The target is a PadR family transcriptional regulator, and the binder is a nanobody.

Target sequence: MDDLTGLQRDLLFAVAGQDDPHYLAIKQDLQAYYEKAIYNGHDREFRTRRLFPNLDTLIEKELVERERRGQDMDRYHVTDEGYRVIDERHAWERERVDR

Starting nanobody: EVQLLESGGGLVQPGGSLRLSCAASGRNFRSLYLAWFRQAPGKERELVSEISFSSSTRYADSVKGRFTISRDNSKNTLYLQMNSLKPEDTAVYYCNAVAIRFGSLVSYWGQGTLVTVSS

The predicted pose of the binder on its target:
């Protein structure tokens, strides 16, 4: 299971949380999250440039599928196995949500 | 934003069956962690059953073997099949959804559907 890096886990969750999971929407979510958590704009720019290799890794691991639509309109969908990885990370977190 | 609407409640005799439905509207149903809760008069709201993003299920001990939770991602609907109903199952049943968001989790609730088990 899953020797995902922290960025790969965050990326998987960003894909899962999108209504329309195209590259720009995923990128904007990650940039907003990391910009808030990191003061160094140098690291922010670096992490953005690493987005495609980490998406490719998730696809190679069969956690994400790419739906080709052409013209920068590709979509990314979490697979059943990807949702199992998400479940394992958040199995105990649901008890902390105010329900 | 997610809106949840329960249906299928009603009056039923002990030993009877009901199927509750929860229609979800709004965003990405596949990415919702879904549950049924119930609240009897004068009691705290309690978890009945939950179903994960990968369709893994859990049940309260009091309903194991009698109730079955399921989800139909193509219809954006959560179900609770309730068999062998007992008077102590009388409660308002609520649909609950927890949305996947990295950085925070958001919980949504329906308005509830009343189930009365009475002879």
């Amino acid at each position: 299971m899953d020797d995902l890096t922290g960025l790969q886990r965050d990326l998987l969750f960003a894909v899962a949380g999108q209504d329309d999971p195209h590259y720009l929407a995923i990128k904007q979510d990650l940039q907003a999250y990391y910009e808030k958590a990191i003061y160094n704009g140098h690291d922010r720019e670096f992490r953005t440039r690493r987005l495609f290799p980490n998406l490719d890794t998730l696809i190679e691991k069969e956690l994400v599928e790419r739906e080709r639509r052409g013209q920068d309109m590709d979509r990314y969908h979490v697979t059943d196995e990807g949702y199992r990885v998400i479940d394992e990370r958040h199995a105990w977190e649901r008890e902390r949500v105010d329900r | 934003e997610v809106q949840l609407l329960e249906s299928g409640g009603g009056l039923v005799q002990p030993g009877g069956s009901l199927r509750l439905s929860c229609a979800a509207s709004g965003r990405n149903f596949r990415s919702l962690y879904l549950a049924w809760f119930r609240q009897a008069p004068g009691k705290e709201r309690e978890l009945v059953s939950e179903i994960s993003f990968s369709s893994s299920t859990r049940y309260a001990d009091s309903v194991k073997g009698r109730f079955t939770i399921s989800r139909d991602n193509s219809k954006n609907t959560l179900y609770l099949q309730m068999n062998s109903l007992k008077p102590e199952d009388t409660a308002v049943y609520y649909c609950n959804a927890v949305a996947i968001r990295f950085g925070s989790l958001v919980s949504y609730w329906g308005q509830g559907t009343l189930v009365t088990v009475s002879s």

The site spans the target's helical stretches Asp10 to Gly17, Asp29 to Lys36 and Asp80 to Arg94, plus the Gln18 to Asp20 loop. Numbering is sequential along each chain, not by an antibody scheme. All structures and changes in binding are computed, not measured. Each step modifies the parent, the best design so far.

Step 1. Binder Tyr33 in CDR1 hydrogen-bonds to target Arg94, while Gly103 in CDR3 grazes the target's own Tyr33. What does Y33L/G103L do?

Result: Predicted affinity rises, and both replacements are kept. Leu33 rests on Arg94 without the hydrogen bond. Leu103 reaches target Asp10, Phe13, Ala14, Leu30 and Tyr33, taking over some contacts from binder Phe102. Filling this largely hydrophobic patch probably helps, though neither replacement is tested alone.

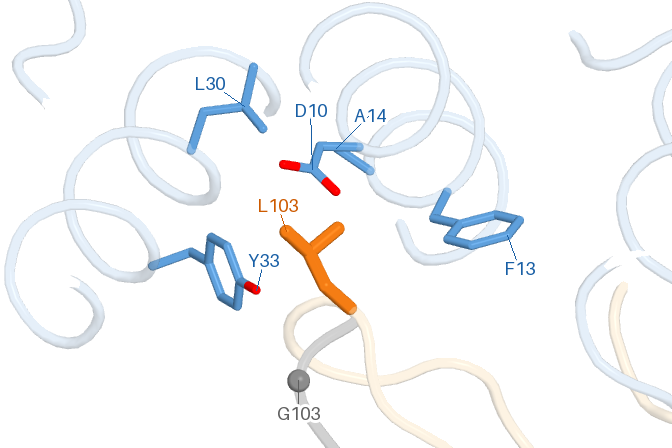
G103L beside target Phe13, Leu30 and Tyr33, with the old side chain gray, the new one orange and target residues blue. Here and below, any dashes link polar atoms that lie close in one sampled model; the text counts only contacts that most of the models share.

Step 2. Leu105 in CDR3 lies against target His90 and Val97. How does L105F fare?

Result: Predicted affinity rises, and Phe105 joins the parent. It contacts target Phe13, Ile86, Arg89, His90 and Glu93, suggesting that the broader ring bridges two helices where leucine cannot.

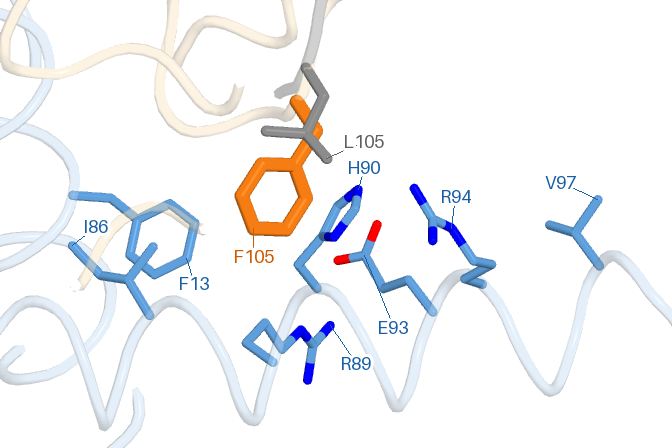
L105F among target Phe13, Ile86, His90 and Glu93.

Step 3. In CDR2, Ser52 hydrogen-bonds to target Asp87, and Phe53 covers Tyr83, Ile86 and His90. In CDR3, Ile100 meets target Phe13, Gly17 and Ile86, and Leu103 fills its patch. What follows S52L/F53L/I100L/L103I?

Result: Predicted affinity falls sharply. Leu52 loses the hydrogen bond, Leu53 misses His90, Leu100 trades Gly17 for Ala16, and Ile103 retains only target Asp10 and Tyr33. These losses may add up.

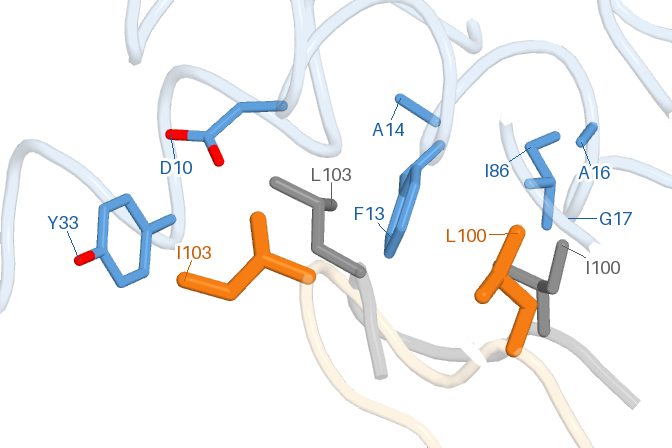
L103I/I100L near target Phe13, Tyr33 and Ile86.

Step 4. Binder Leu33 now touches target His90, as does Phe53. Binder Ser54 hydrogen-bonds to Asp87, and Arg58 sits near the like-charged target Arg94. What about L33A/F53D/S54A/R58I?

Result: Predicted affinity falls steeply, and the binder cannot be placed reliably. One possible cause is that Asp53 brings negative charge toward target Asp87 while giving up aromatic packing.

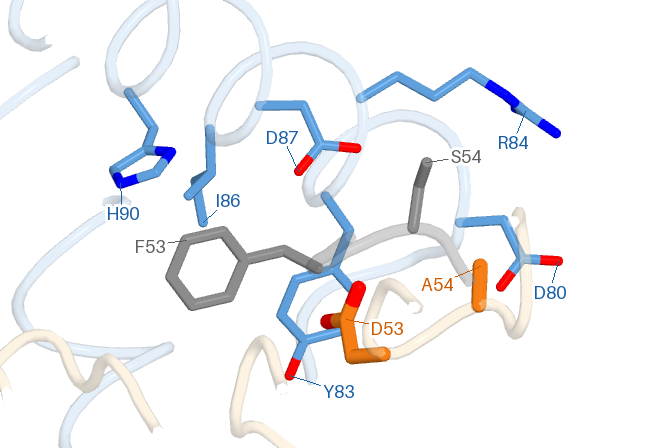
F53D/S54A laid onto the parent's pose, near target Tyr83, Asp87 and His90.

Step 5. Binder Glu50 forms a salt bridge with target Arg94, with Arg58 nearby; Ser52 bonds to Asp87, and Val98 brushes His90. What does E50P/S52K/R58L/V98E bring?

Result: There is a large fall in predicted affinity, with no dependable structure to inspect. Removing the salt bridge or distorting a strand with proline could contribute.

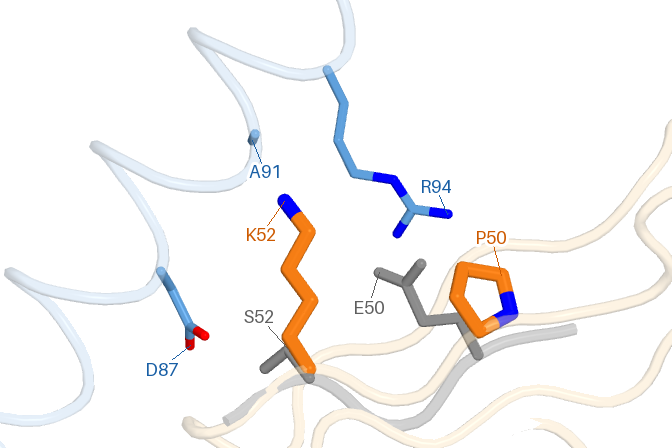
S52K/E50P with target Asp87, Ala91 and Arg94.

Step 6. Binder Ser31 skims target Ala16 and Tyr83, Phe53 and Ser54 lean on Tyr83, and Ile100 meets Phe13 and Ile86. How does S31I/F53W/S54G/I100F compare?

Result: Predicted affinity falls far below the parent's. The binding arrangement is uncertain, so crowding by the larger side chains is only a guess.

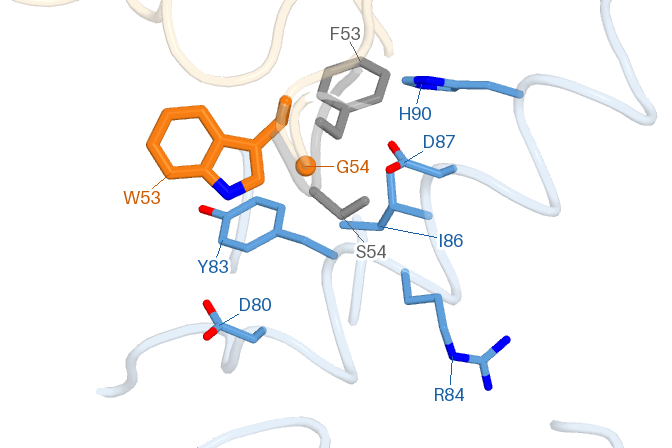
F53W/S54G with target Tyr83, Ile86 and Asp87.

Step 7. Binder Glu50 pairs with target Arg94, and Phe53 sits on Tyr83, Ile86 and His90. What happens with E50T/F53Y?

Result: Predicted affinity falls sharply. Tyr53 preserves the ring's contacts, but Thr50 finds no lasting partner, and binder Phe105 loses Ile86. The missing salt bridge is a plausible cause, though the added ring hydroxyl may also cost something.

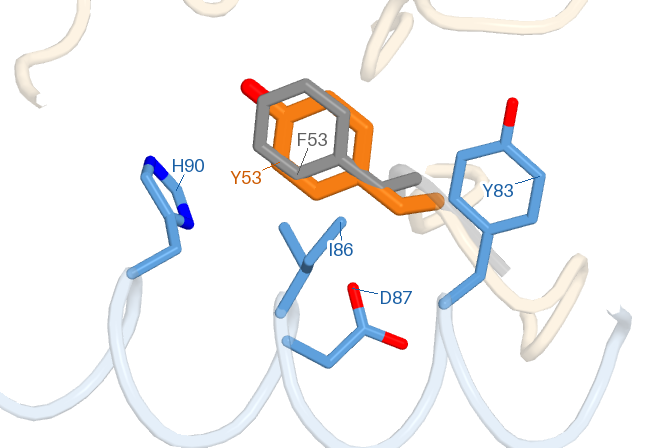
F53Y against target Tyr83, Ile86, Asp87 and His90.

Step 8. Asn28 in CDR1 hydrogen-bonds to target Asp19. What does N28R do?

Result: Predicted affinity holds about level, so the parent stays. Arg28 lies against Asp19 and bonds to the target's Ala16 backbone, apparently an even trade.

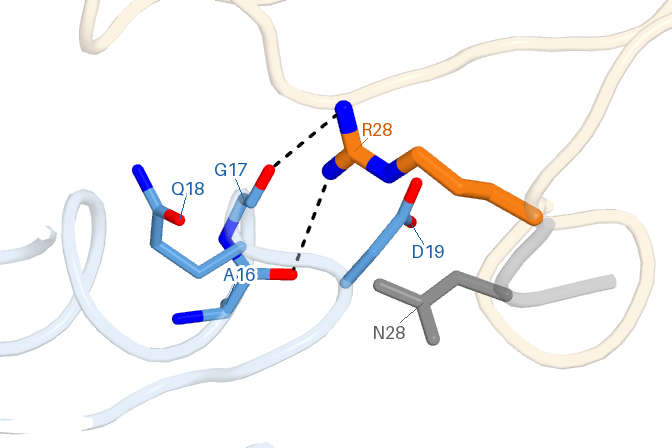
N28R beside target Ala16 through Asp19.

Step 9. Binder Asn28 bonds to target Asp19, Ser31 grazes Ala16 and Tyr83, Glu50 pairs with Arg94, and Phe53 reaches from Tyr83 to His90. What follows N28D/S31Y/E50W/F53L?

Result: Predicted affinity falls a long way. Tyr31 bonds to Asp19, but Asp28 disengages, Trp50 meets Arg94 without a complementary charge, and Leu53 misses His90. The new bond seems insufficient compensation.

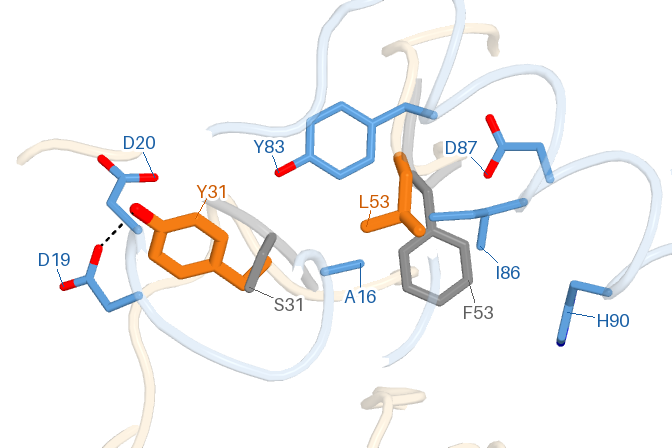
F53L/S31Y with target Asp19, Tyr83 and His90.

Step 10. Binder Asn28 bonds to target Asp19 and Arg58 lies near Arg94, while Phe29 and Ser104 have no regular target partner. How does N28R/F29I/R58T/S104R fare?

Result: Predicted affinity rises, and all four carry forward. Arg28 forms a salt bridge with target Asp20, and binder Arg27 gains contacts along Ala16 to Gln18. Ile29 and Thr58 make no consistent contact, and Arg104 just reaches target Tyr33. Since N28R alone is neutral, the gain presumably needs the others, perhaps through a reshaped CDR1 or less repulsion from Arg94.

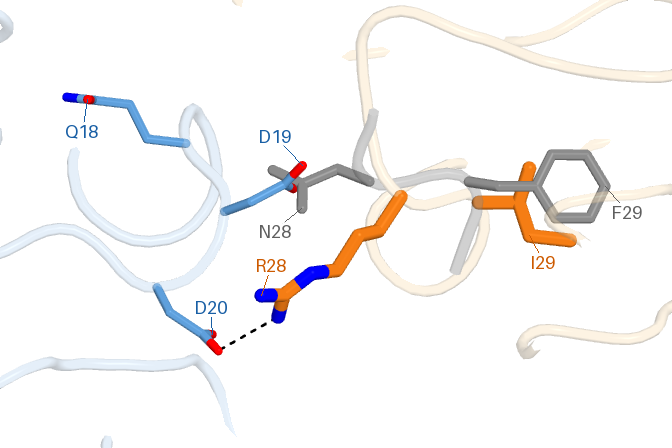
N28R/F29I beside target Gln18, Asp19 and Asp20.

Step 11. Arg30 in CDR1 forms a salt bridge with target Asp80 and rests on Tyr83. What about R30S?

Result: Predicted affinity hardly moves, and the replacement is not kept. Ser30 only skims Tyr83, so this salt bridge appears to add little.

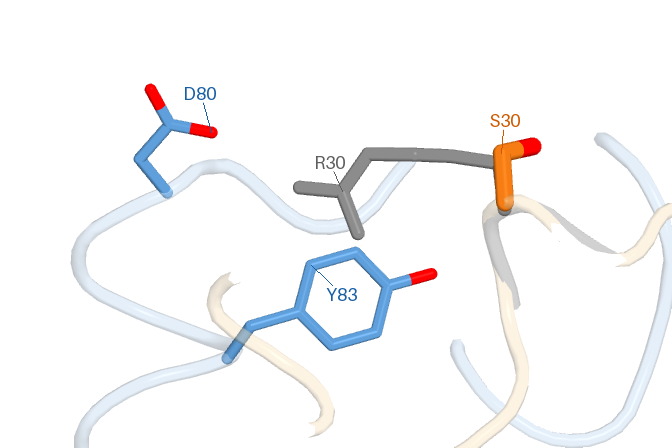
R30S near target Asp80 and Tyr83.

Step 12. Val98 in CDR3 lightly touches target His90. What does V98I bring?

Result: Predicted affinity is essentially unchanged, and Val98 stays. Ile98 sits more fully against His90, but binder Ser31 loses a hydrogen bond to Asp19, possibly offsetting that contact.

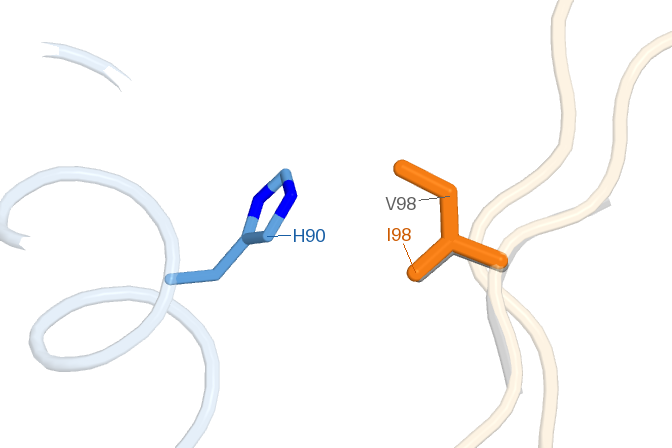
V98I beside target His90.

Step 13. Binder Arg27 bonds to the target backbone at Ala16 and Gly17 and pairs with Asp19, while Arg30 pairs with Asp80. How does R27N/R30H compare?

Result: Predicted affinity falls. Asn27 scarcely reaches Asp19, His30 disengages, and binder Arg28 and Ser31 lose their Asp19 contacts. Because position 30 tolerates serine, losing Arg27 is the likelier cause.

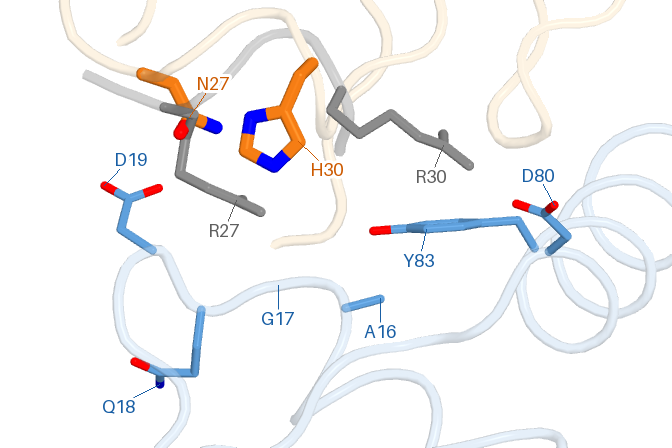
R27N/R30H with target Ala16 through Asp19, Asp80 and Tyr83.

Step 14. Binder Glu50 pairs with target Arg94, Phe53 and Ser54 engage Tyr83 and Asp87, and Phe105 links Phe13 with the helix around His90. What happens with E50Q/F53V/S54A/F105L?

Result: Predicted affinity falls steeply. Gln50 offers Arg94 only a hydrogen bond, Val53 misses Ile86 and His90, Ala54 loses the side-chain bond to Asp87, and Leu105 retains just His90 and Glu93. Poorer packing and polar pairing probably both matter.

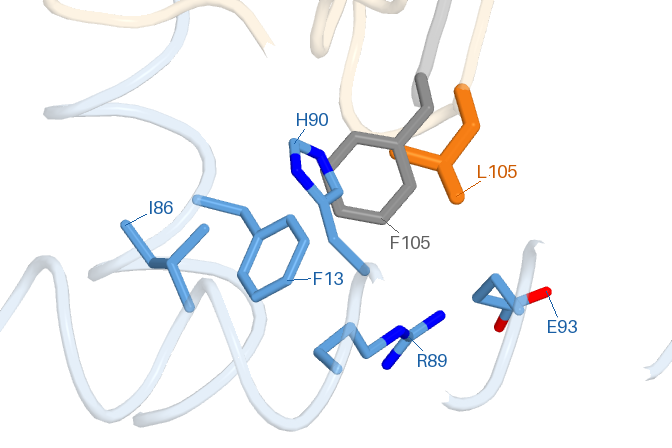
F105L among target Phe13, Ile86, His90 and Glu93.

Step 15. Binder Gly26 has no stable target contact, Arg30 pairs with Asp80, Phe53 covers Tyr83, Ile86 and His90, and Leu103 occupies the Phe13 patch. What follows G26Y/R30Y/F53H/L103I?

Result: Predicted affinity falls heavily. Neither tyrosine engages steadily, and Ile103 keeps leucine's partners. His53 gains a bond to Asp87 but loses Ile86 and His90, while binder Arg27 loses its bonds to the target backbone. Those losses may explain the fall.

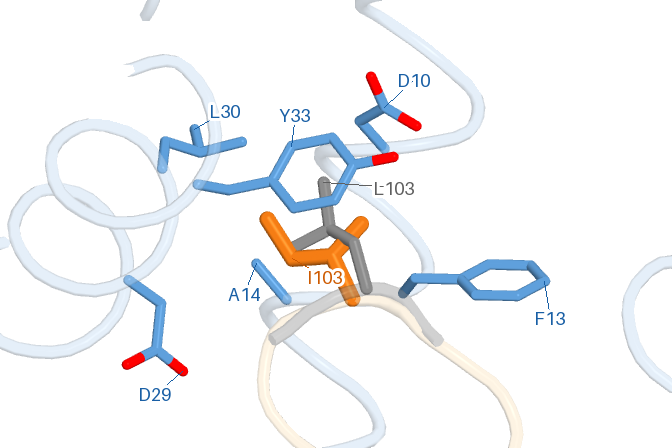
L103I among target Phe13, Ala14, Leu30 and Tyr33.

Step 16. Binder Arg30 contacts target Asp80 and Tyr83, and Val98 brushes His90. What does the combination R30S/V98I do?

Result: Predicted affinity stays about the same, and the parent stands. Ser30 grazes Tyr83, Ile98 grazes His90, and binder Ser31 loses its Asp19 bond, apparently at little cost.

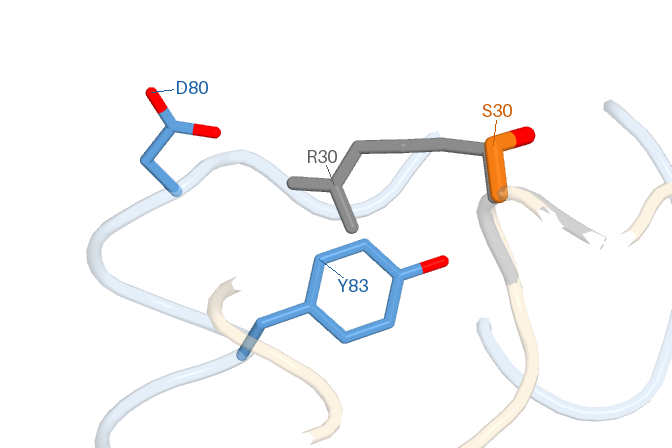
R30S beside target Asp80 and Tyr83.

The best design is that of step 10, carrying N28R/F29I/Y33L/R58T/G103L/S104R/L105F. Its modelled interface is confident, and its predicted affinity is far above that of the start.

Final sequence: EVQLLESGGGLVQPGGSLRLSCAASGRRIRSLLLAWFRQAPGKERELVSEISFSSSTTYADSVKGRFTISRDNSKNTLYLQMNSLKPEDTAVYYCNAVAIRFLRFVSYWGQGTLVTVSS

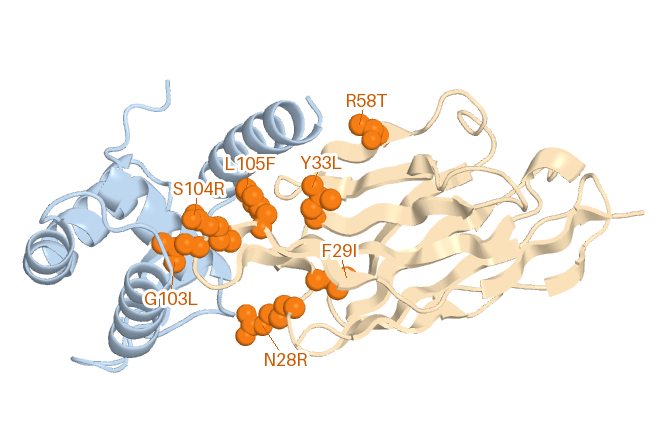
The final complex, with the target pale blue, the binder pale orange and side chains that differ from the start as orange spheres.

For this target, the predictions favor a hydrophobic CDR3: Ile100 and Leu103 around target Phe13, and an aromatic Phe105 reaching across to Ile86 and His90, the only gain traced to a single replacement. In CDR2 they favor acidic Glu50 opposite target Arg94, phenylalanine at 53, and small hydroxyl side chains at 52 and 54 for Asp87. In CDR1 they favor arginine at 27, and probably at 28, facing the target's acidic loop. Binder positions 30 and 98 allow some variation.

The predictions argue against removing the binder's charges at 27 and 50, shrinking Phe105, and possibly placing positive charge near target Arg94. Replacing binder Phe53 also looks risky: every variant that does so loses much predicted affinity, although each carries other replacements too.